An antibody Fv against a DUF1840 domain-containing protein

The binder covers a helical surface of a DUF1840 domain-containing protein from an unclassified Limnohabitans, where aliphatic side chains lie among charged and polar ones. All structures and binding outcomes described here are computed predictions, and none comes from an experiment.

Target sequence, possibly one domain of the protein: MLYKFKSKATGDLIMLEPQGKHILKLIGKEPGAKGIILPNEILAAIDALNAAVVQEELTIQAAKDASKGEGEDGTAAPKTEGARSISLKQRVVPFIDMLRRAHAEDKEVVWGV

Starting Fv: VH: EVQLEESGGGLVTPGGSLRLSCAASGYDMRYYYASWVRQTPEKRLEWVAFINLSGTKKSYPDTVKGRFTISRDDAKNTLYLQMSSLQSEDTAMYYCTRLEFGSPAYWGRGTTLTVSS VL: QAVVTQESALTTSPGETVTLTCRSSTGAVANGLAANWVQEKPDHLFTGLIGAMNNRHAGVPVRFSGSLIGGKAALTITGAQTEDEAIYFCALSGLYSAVFGGGTKLTVL

Modelled complex:
């Protein structure tokens, strides 16, 4: 299933269901078949997404540091954070951009409608 | 292009007050976190203030907490640092920054504060 | 409060690969903090290079990369250029705070 986010302020944004559900949960929206982000909710949504990116980075760094002492010799080189192009930051950037444009024009963001 | 221009620096005596301003251009400041960072005469960088989008979260290190206040006027695309009870240790070049997910990606050219008798 | 330690100076040559490191006195770099890298050129020209340990900011050349090596944050310049001669600061940041290292002077001869 795909999420299709729409706003009169910008073009449509399409994402895979897991990504869309995750983003909606981060901003405090129910990840359902349809919904709305009102213009007066947009700044809080951008705030929540910014905080979530920083928190994920802190969590990834903590987990990587905790694992270094036991499993690092002789294991295949794990993917480094630099080799991933799908960090939370990269997954949410297009959505934050949509939110900024919608807020600037005082327009809502909707899906499933 | 993104530009940040600090102003309002100068010479003050200990115990004095001063407000720094940072004019942003080339982007809409209301959609970004911001901070103030200072470089001391010893060339050390110190973060001194942080503000989120709504202004509901402001943060300061203990060295300036209670004396410095960050604020934003998004209608004017301007960031402020109100400083009071200034001490000689506050002498520095002060920079405003636009944060990209907590990282100071864009910097101004700075404004100098000198606190001296 | 953490003290962030960097090499005071490093020398490299054009075309070489050089790695700068950054560590916290209170533990490994990942002890609740994310690494950021900032470049200072004359006169007081500061540019953010890397955020979130390994994310290049827009417009930053691809020769700059960030990583975690042995509990330290690392900035690697692959194929250093003469214009990369600068002071490089590491910042370790939490959600609403940051601590800067003392900076590394990189000389490119």
């Amino acid at each position: 299933m795909l999420y299709k986010f729409k706003s009169k302020a910008t073009g449509d944004l399409i994402m895979l269901e897991p990504q869309g559900k995750h983003i909606l949960k981060l901003i405090g929206k129910e990840p359902g078949a349809k919904g709305i982000i009102l213009p007066n909710e947009i700044l809080a949504a951008i705030d929540a997404l910014n905080a979530a990116v920083v928190q994920e980075e802190l969590t990834i760094q903590a987990a990587k540091d905790a694992s270094k002492g036991e499993g690092e010799d002789g294991t295949a080189a794990p993917k480094t954070e630099g080799a991933r192009s799908i960090s939370l930051k990269q997954r949410v950037v297009p959505f934050i951009d949509m939110l900024r444009r919608a807020h600037a024009e005082d327009k809502e963001v909707v899906w499933g409608v | 292009e993104v530009q940040l221009e600090e102003s309002g620096g100068g010479l003050v005596t200990p115990g004095g007050s001063l407000r720094l301003s940072c004019a942003a251009s080339g982007y809409d400041m209301r959609y970004y976190y911001a901070s103030w960072v200072r470089q001391t005469p010893e060339k050390r960088l110190e973060w001194v203030a942080f503000i989120n989008l709504s202004g509901t979260k402001k943060s300061y290190p203990d060295t300036v907490k209670g004396r410095f206040t960050i604020s934003r006027d998004d209608a004017k695309n301007t960031l402020y640092l109100q400083m009071s009870s200034l001490q000689s240790e506050d002498t520095a070049m002060y920079y405003c920054t636009r944060l990209e997910f907590g990282s100071p990606a864009y910097w101004g050219r700075g404004t100098t504060l000198t606190v001296s008798s | 409060q953490a003290v962030v330690t960097q090499e005071s100076a490093l020398t490299t040559s054009p075309g070489e690969t050089v790695t700068l490191t950054c560590r916290s006195s209170t533990g490994a770099v990942a002890n609740g903090l994310a690494a950021n890298w900032v470049q200072e050129k004359p006169d007081h020209l500061f540019t953010g290079l890397i955020g979130a340990m390994n994310n290049r900011h827009a417009g930053v050349p691809v020769r700059f990369s960030g990583s975690l090596i042995g509990g330290k944050a690392a900035l690697t310049i692959t194929g250093a250029q003469t214009e990369d001669e600068a002071i490089y600061f590491c910042a370790l940041s939490g959600l609403y705070s940051a601590v800067f290292g003392g900076g590394t002077k990189l000389t490119v001869l």

Numbering runs sequentially along each chain and follows no antibody scheme. Binder residues are labelled VH or VL, and unlabelled residues belong to the target. At the start, CDR-H1 and CDR-H2 cover the region around Asp47 and Arg100, CDR-H3 lies near Val53 and Ile96, and the VL loops mostly follow the stretch from Ala51 to Ala62. Each round is compared with the parent sequence, meaning the best design up to that point.

Round 1. In the event of VH L53W, affinity for the target will probably drop sharply. VH Leu53, in CDR-H2, rests against Ile46 and Asp47, whereas the tryptophan variant cannot be placed reliably on the target. The indole may be too bulky to fit so close to the helix. The substitution is discarded.

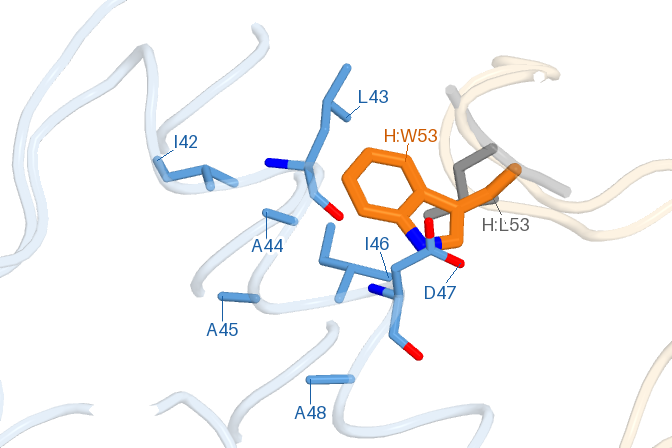
VH L53W laid onto the parent pose near Leu43, Ile46 and Asp47, with the old side chain gray, the new one orange and target residues blue. Only one of the repeated predictions is pictured each time, with dashes for its possible hydrogen bonds; the text counts only contacts that most of the models share.

Round 2. Here VL A28T is examined, and predicted binding is essentially unaffected. VL Ala28, in CDR-L1, only grazes Asp65 and Lys68. Threonine makes fuller contact with Asp65, but this peripheral contact seems to be worth little, and the parent sequence stays.

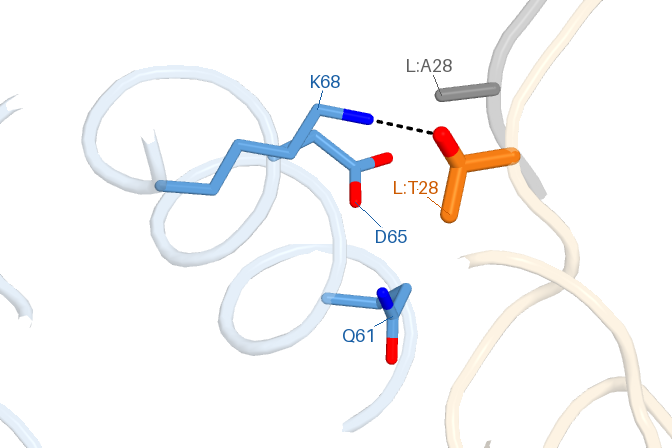
VL A28T with Gln61, Asp65 and Lys68.

Round 3. Relative to the parent sequence, VH N52R+L53W makes the Fv a much poorer binder in the prediction. VH Asn52 normally sits against Asp47 and hydrogen-bonds to it. Arginine could in principle pair with that carboxylate, but no dependable complex emerges. The tryptophan has the same effect alone, so this discarded pair says little about the arginine.

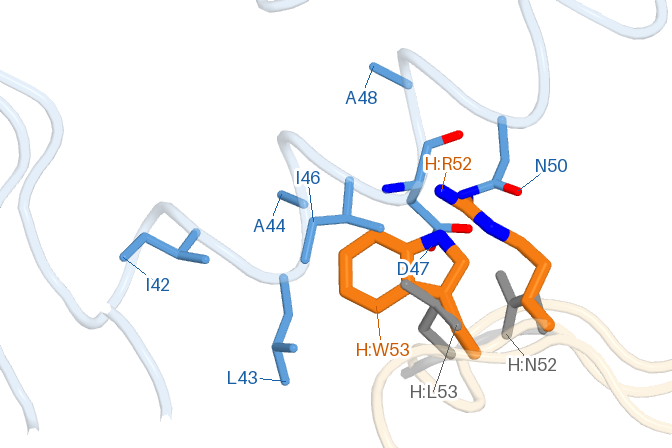
VH N52R+L53W laid onto the parent pose near Ile46, Asp47 and Asn50.

Round 4. Given VH S54Y, the variant is expected to roughly equal the parent sequence in binding. VH Ser54, in CDR-H2, has only a glancing contact with Asp47. Tyrosine reaches Leu43, but VH Tyr31 loses its backbone hydrogen bond to Arg100 and VH Asn52 sits less snugly against Asp47. Gain and losses may cancel, and serine stays.

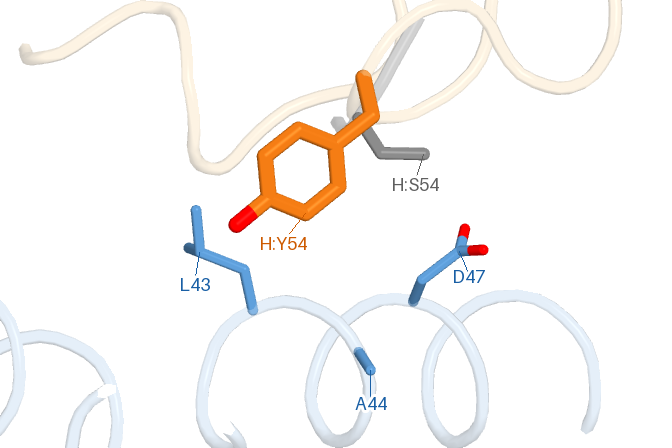
VH S54Y with Leu43, Ala44 and Asp47.

Round 5. The VH L53E+F101L mutant should bind far less avidly than the parent sequence. VH Phe101, in CDR-H3, spreads its ring across Asn50, Val53, Lys89, Val93 and Ile96. Leucine offers less surface there, while glutamate at VH 53 would bring negative charge beside Asp47. Either could be harmful, but the variant's placement is too uncertain to tell, and both are dropped.

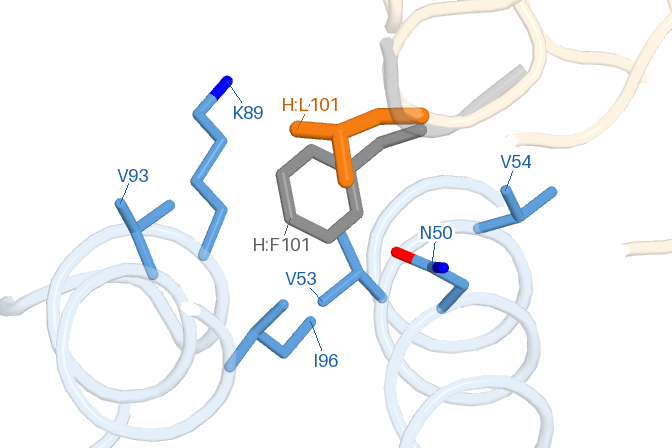
VH F101L with Asn50, Val53, Lys89, Val93 and Ile96.

Round 6. With VH L53Y + VL G32L, predicted affinity falls steeply. The pair puts an aromatic ring where VH Leu53 meets Ile46 and Asp47, and adds a side chain to VL Gly32, a CDR-L1 residue that skims Leu58. No trustworthy binding mode is found. Crowding at VH 53 would agree with round 1, though the VL substitution may contribute. Neither is kept.

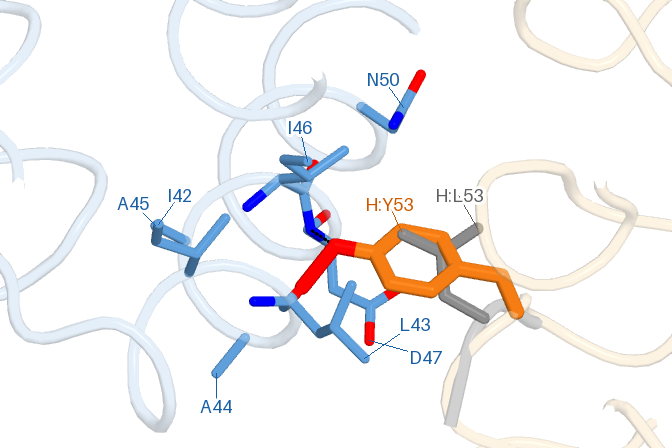
VH L53Y with Leu43, Ile46, Asp47 and Asn50.

Round 7. Here VH S54R is examined, and modelled binding is enhanced by it. Where serine only brushes Asp47, arginine lies along Leu43 and Ala44, although the backbone hydrogen bond from VH Tyr31 to Arg100 is lost. Its long, flexible side chain may cover this surface more comfortably than tyrosine does, and positive charge plausibly suits the neighborhood of Asp47. This variant becomes the parent sequence.

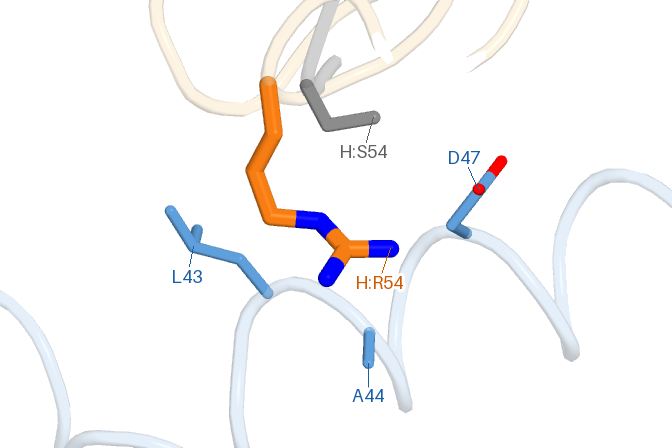
VH S54R with Leu43, Ala44 and Asp47.

Round 8. Relative to the new parent sequence, VH L53P makes the Fv a poorer predicted binder. Proline gives up the leucine's contact with Ile46 and scarcely reaches Asp47, and VH Tyr31 loses its hydrogen bond to the Ala104 backbone. The short ring probably underfills the site and may also constrain the loop. Leucine stays.

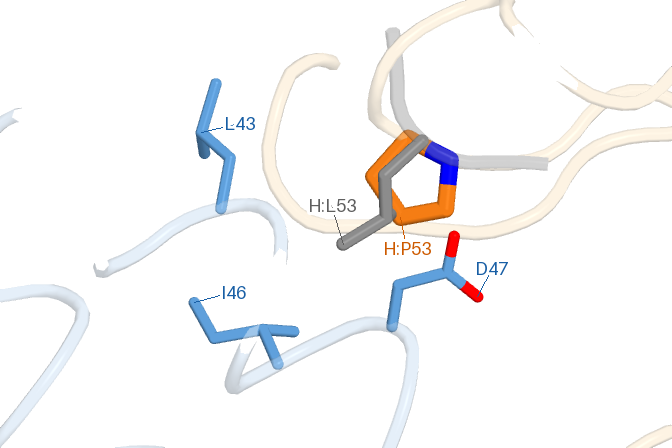
VH L53P with Leu43, Ile46 and Asp47.

Round 9. Given VL G32R, the variant is expected to bind about as well as the parent sequence. Arginine, like glycine, makes only marginal contact with Leu58. The position seems to have room for a long side chain without offering it a useful partner, and the substitution is not adopted.

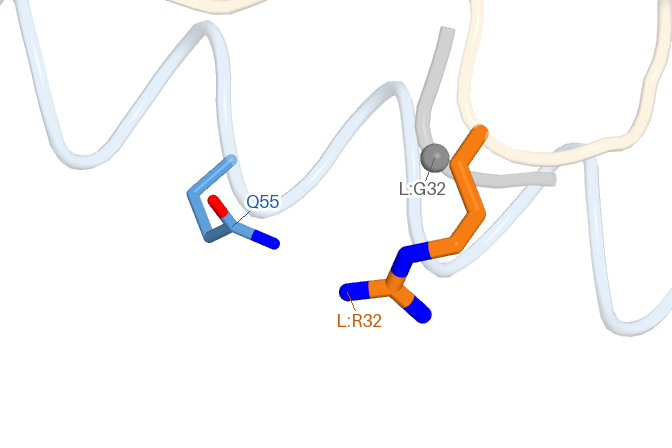
VL G32R with Gln55.

Round 10. The VH Y31M+Y32L mutant should bind much less avidly than the parent sequence. In CDR-H1, VH Tyr31 contacts Leu43, Ile46, Arg100 and His103 and hydrogen-bonds to His103 and the Ala104 backbone, while VH Tyr32 lies against Arg100 and hydrogen-bonds to it. Methionine keeps only the contacts with Arg100 and His103, and leucine makes no lasting contact. VH Leu53 gains a backbone hydrogen bond to Asp47, which apparently cannot make up for the missing rings and hydroxyls. The share of each substitution is unknown, and both tyrosines stay.

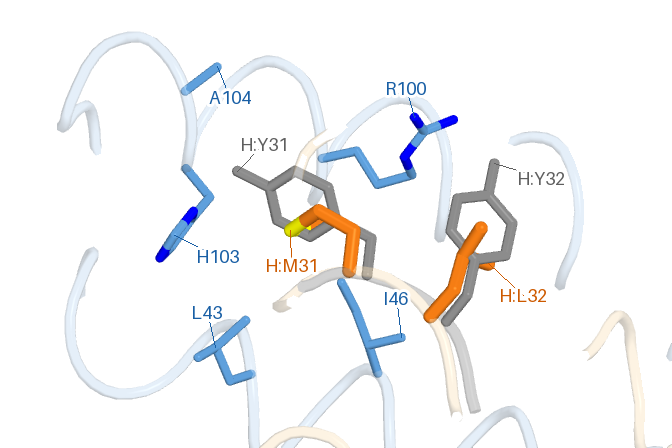
VH Y31M+Y32L with Leu43, Ile46, Arg100, His103 and Ala104.

Round 11. In the event of VH Y33S, affinity will probably increase. VH Tyr33, in CDR-H1, contacts Asp47 and Asn50 and hydrogen-bonds to Asp47, including its backbone, whereas serine has no stable contact with the target. The local contacts therefore do not explain the gain. Elsewhere, VH Leu53 reaches Leu43, VL Met53 meets Glu57 and VL Asn55 meets Lys89, so removing the ring may let the Fv settle more favorably. The substitution is carried forward.

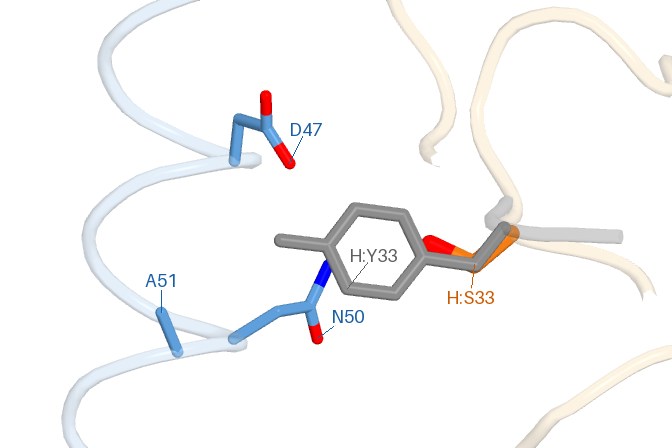
VH Y33S with Asp47, Asn50 and Ala51.

Round 12. Here VL G94Y is examined, and computed binding is diminished by it. VL Gly94, in CDR-L3, lightly touches Val54. Tyrosine finds no persistent partner on the target, and VL Met53 loses Glu57. The added bulk may disturb the neighboring loops, so glycine remains in the parent sequence.

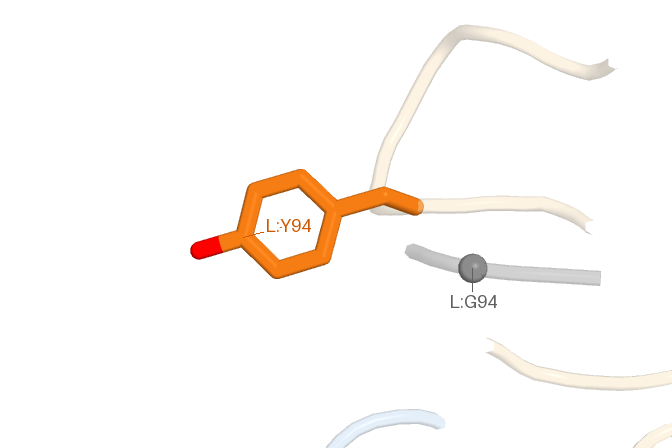
VL G94Y, with no target residue near enough to be drawn.

Round 13. Relative to the parent sequence, which now carries VH Ser33, VH L53P makes the Fv a far poorer predicted binder. Leucine here spans Leu43, Ile46 and Asp47, while proline retains only Asp47, and VL Met53 loses Glu57. The penalty is larger than in round 8, perhaps because the leucine now has more hydrophobic contact to lose. Proline is discarded.

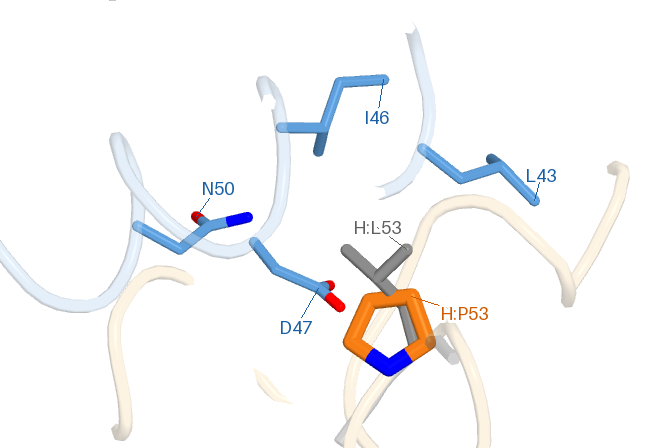
VH L53P with Leu43, Ile46, Asp47 and Asn50.

Round 14. Given VH S33E + VL L33N, the variant is expected to surpass the parent sequence in binding. VH Glu33 reaches Asn50, which serine does not, but brings its negative charge close to Asp47. VL Asn33, in CDR-L1, grazes Leu58 and Gln61 just as leucine does. Backbone hydrogen bonds form from VH Tyr31 to Arg100 and from VH Leu53 to Asp47, and VH Arg30 shifts from His103 to Leu43. VH Leu53 loses Leu43, and VL Met53 loses Glu57. The new bonds may outweigh the repulsion, but neither substitution can be credited alone. Both enter the parent sequence.

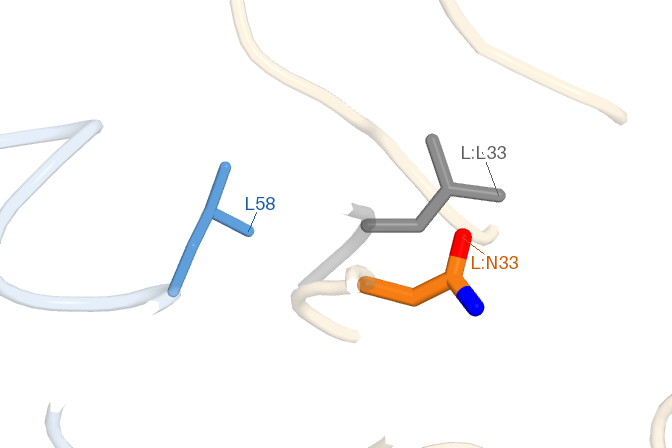
VL L33N with Leu58.

Round 15. The VH Y31W mutant should bind less avidly than the parent sequence. Tryptophan keeps the hydrogen bonds to Arg100 and His103 and lies against Arg100 and Ala104. It gives up the tyrosine's close fit with Leu43 and His103 and its hydrogen bond to the Ala104 backbone, and VH Arg30 also loses Leu43. The site appears to favor the shape and hydroxyl of tyrosine, which is retained.

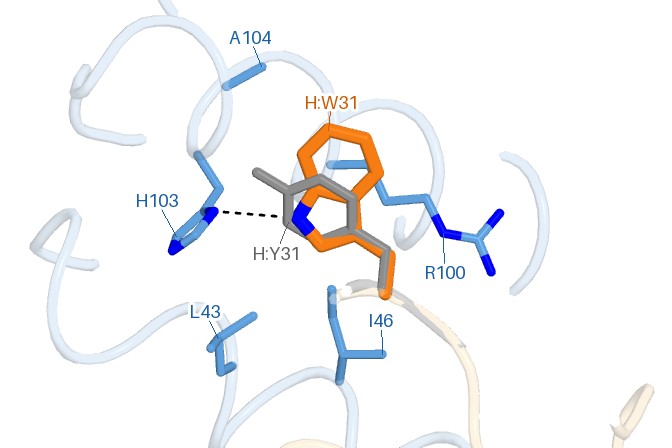
VH Y31W with Leu43, Ile46, Arg100, His103 and Ala104.

Round 16. In the event of VH R54G, affinity will probably decrease greatly. In the current parent sequence, VH Arg54 covers Leu43 and Ala44 and forms both a salt bridge and a backbone hydrogen bond with Asp47. Glycine keeps none of these. VH Arg30 also loses Leu43, VH Glu33 loses Asn50, and VH Tyr31 loses its backbone hydrogen bond to Arg100. The arginine, which stays, seems to steady this whole region and may offset the charge of VH Glu33.

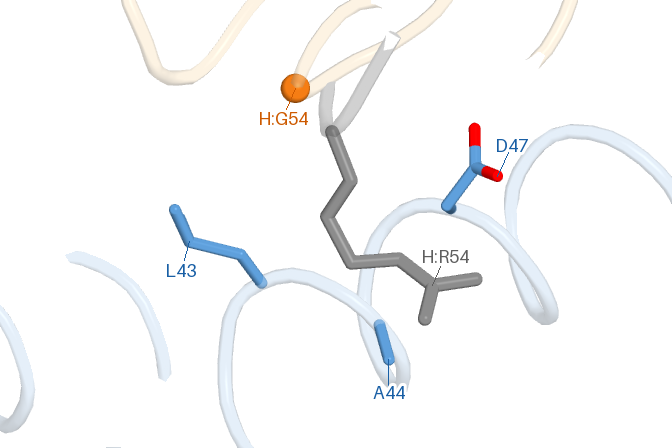
VH R54G with Leu43, Ala44 and Asp47.

Round 17. Here VH F101Y + VL L95Y is examined, and predicted binding is weakened. VH Tyr101 holds Lys89, Val93 and Ile96 but loses the phenylalanine's contacts with Asn50 and Val53. In CDR-L3, VL Leu95 sits against Ala51 and Val54, whereas tyrosine leaves Ala51, extends to Gln55 and Leu58 and hydrogen-bonds to Gln55. The largely nonpolar middle of the site may suit the original side chains better, although the effects cannot be separated. Both substitutions are dropped.

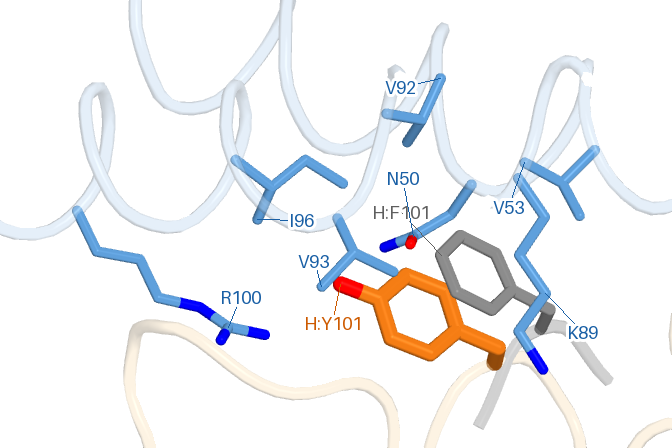
VH F101Y with Asn50, Val53, Lys89, Val93 and Ile96.

Round 18. Relative to the parent sequence, VH L53K makes the Fv a much poorer binder in the prediction. Leucine contacts Ile46 and Asp47 and makes a backbone hydrogen bond to Asp47, while the lysine variant has no reliable placement. Despite the nearby carboxylate, the position seems to need a branched hydrophobic side chain more than a positive charge. The parent sequence stays.

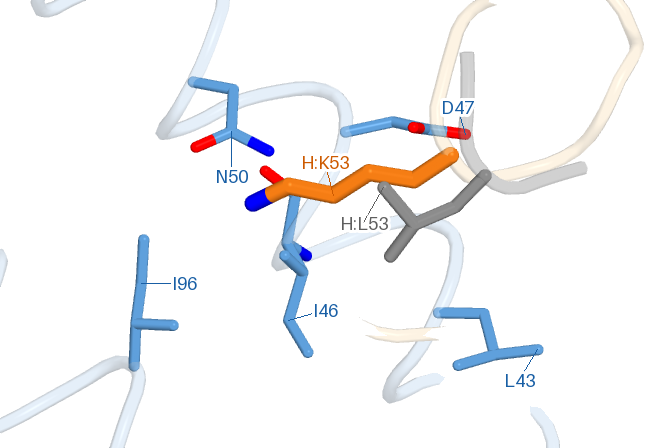
VH L53K laid onto the parent pose near Leu43, Ile46, Asp47 and Asn50.

The best design is that of round 14, which differs from the start by VH Y33E+S54R + VL L33N. It is predicted to bind far better than the starting Fv, with a confidently modelled interface.

Final Fv: VH: EVQLEESGGGLVTPGGSLRLSCAASGYDMRYYEASWVRQTPEKRLEWVAFINLRGTKKSYPDTVKGRFTISRDDAKNTLYLQMSSLQSEDTAMYYCTRLEFGSPAYWGRGTTLTVSS VL: QAVVTQESALTTSPGETVTLTCRSSTGAVANGNAANWVQEKPDHLFTGLIGAMNNRHAGVPVRFSGSLIGGKAALTITGAQTEDEAIYFCALSGLYSAVFGGGTKLTVL

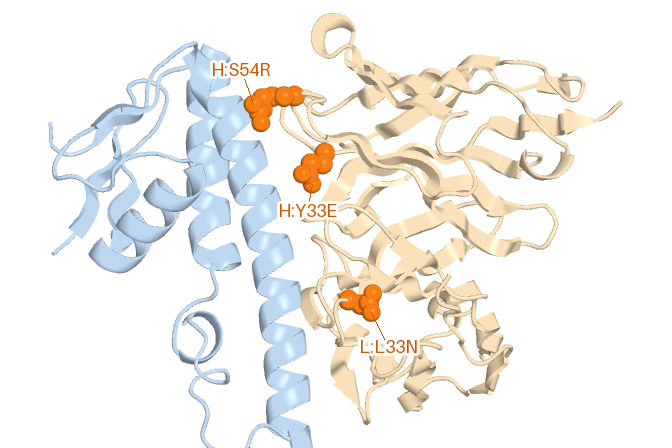
The whole final complex, with the target pale blue, the binder pale orange and side chains that differ from the start as orange spheres.

For this target, the predictions favor a binder anchored on the helix from Leu43 to Asp47. They favor leucine at VH 53 against Ile46, where every variant with an aromatic, charged or proline replacement does worse, alone or in a pair. Positive charge is favored next door at VH 54, where arginine covers Leu43 and Ala44 and pairs with Asp47, and glycine is best avoided. VH Asn52 also hydrogen-bonds to Asp47. At VH 33, serine is preferred to tyrosine, while glutamate is supported only together with VL Asn33.

Around Arg100, His103 and Ala104, the predictions favor tyrosines at VH 31 and VH 32, which combine ring contact with hydrogen bonding, and tryptophan is a poorer choice at VH 31. Across the middle of the site they favor keeping nonpolar VH Phe101 and VL Leu95, though these are varied only in pairs. They disfavor tyrosine in place of VL Gly94, and show no benefit from threonine at VL 28 or arginine at VL 32.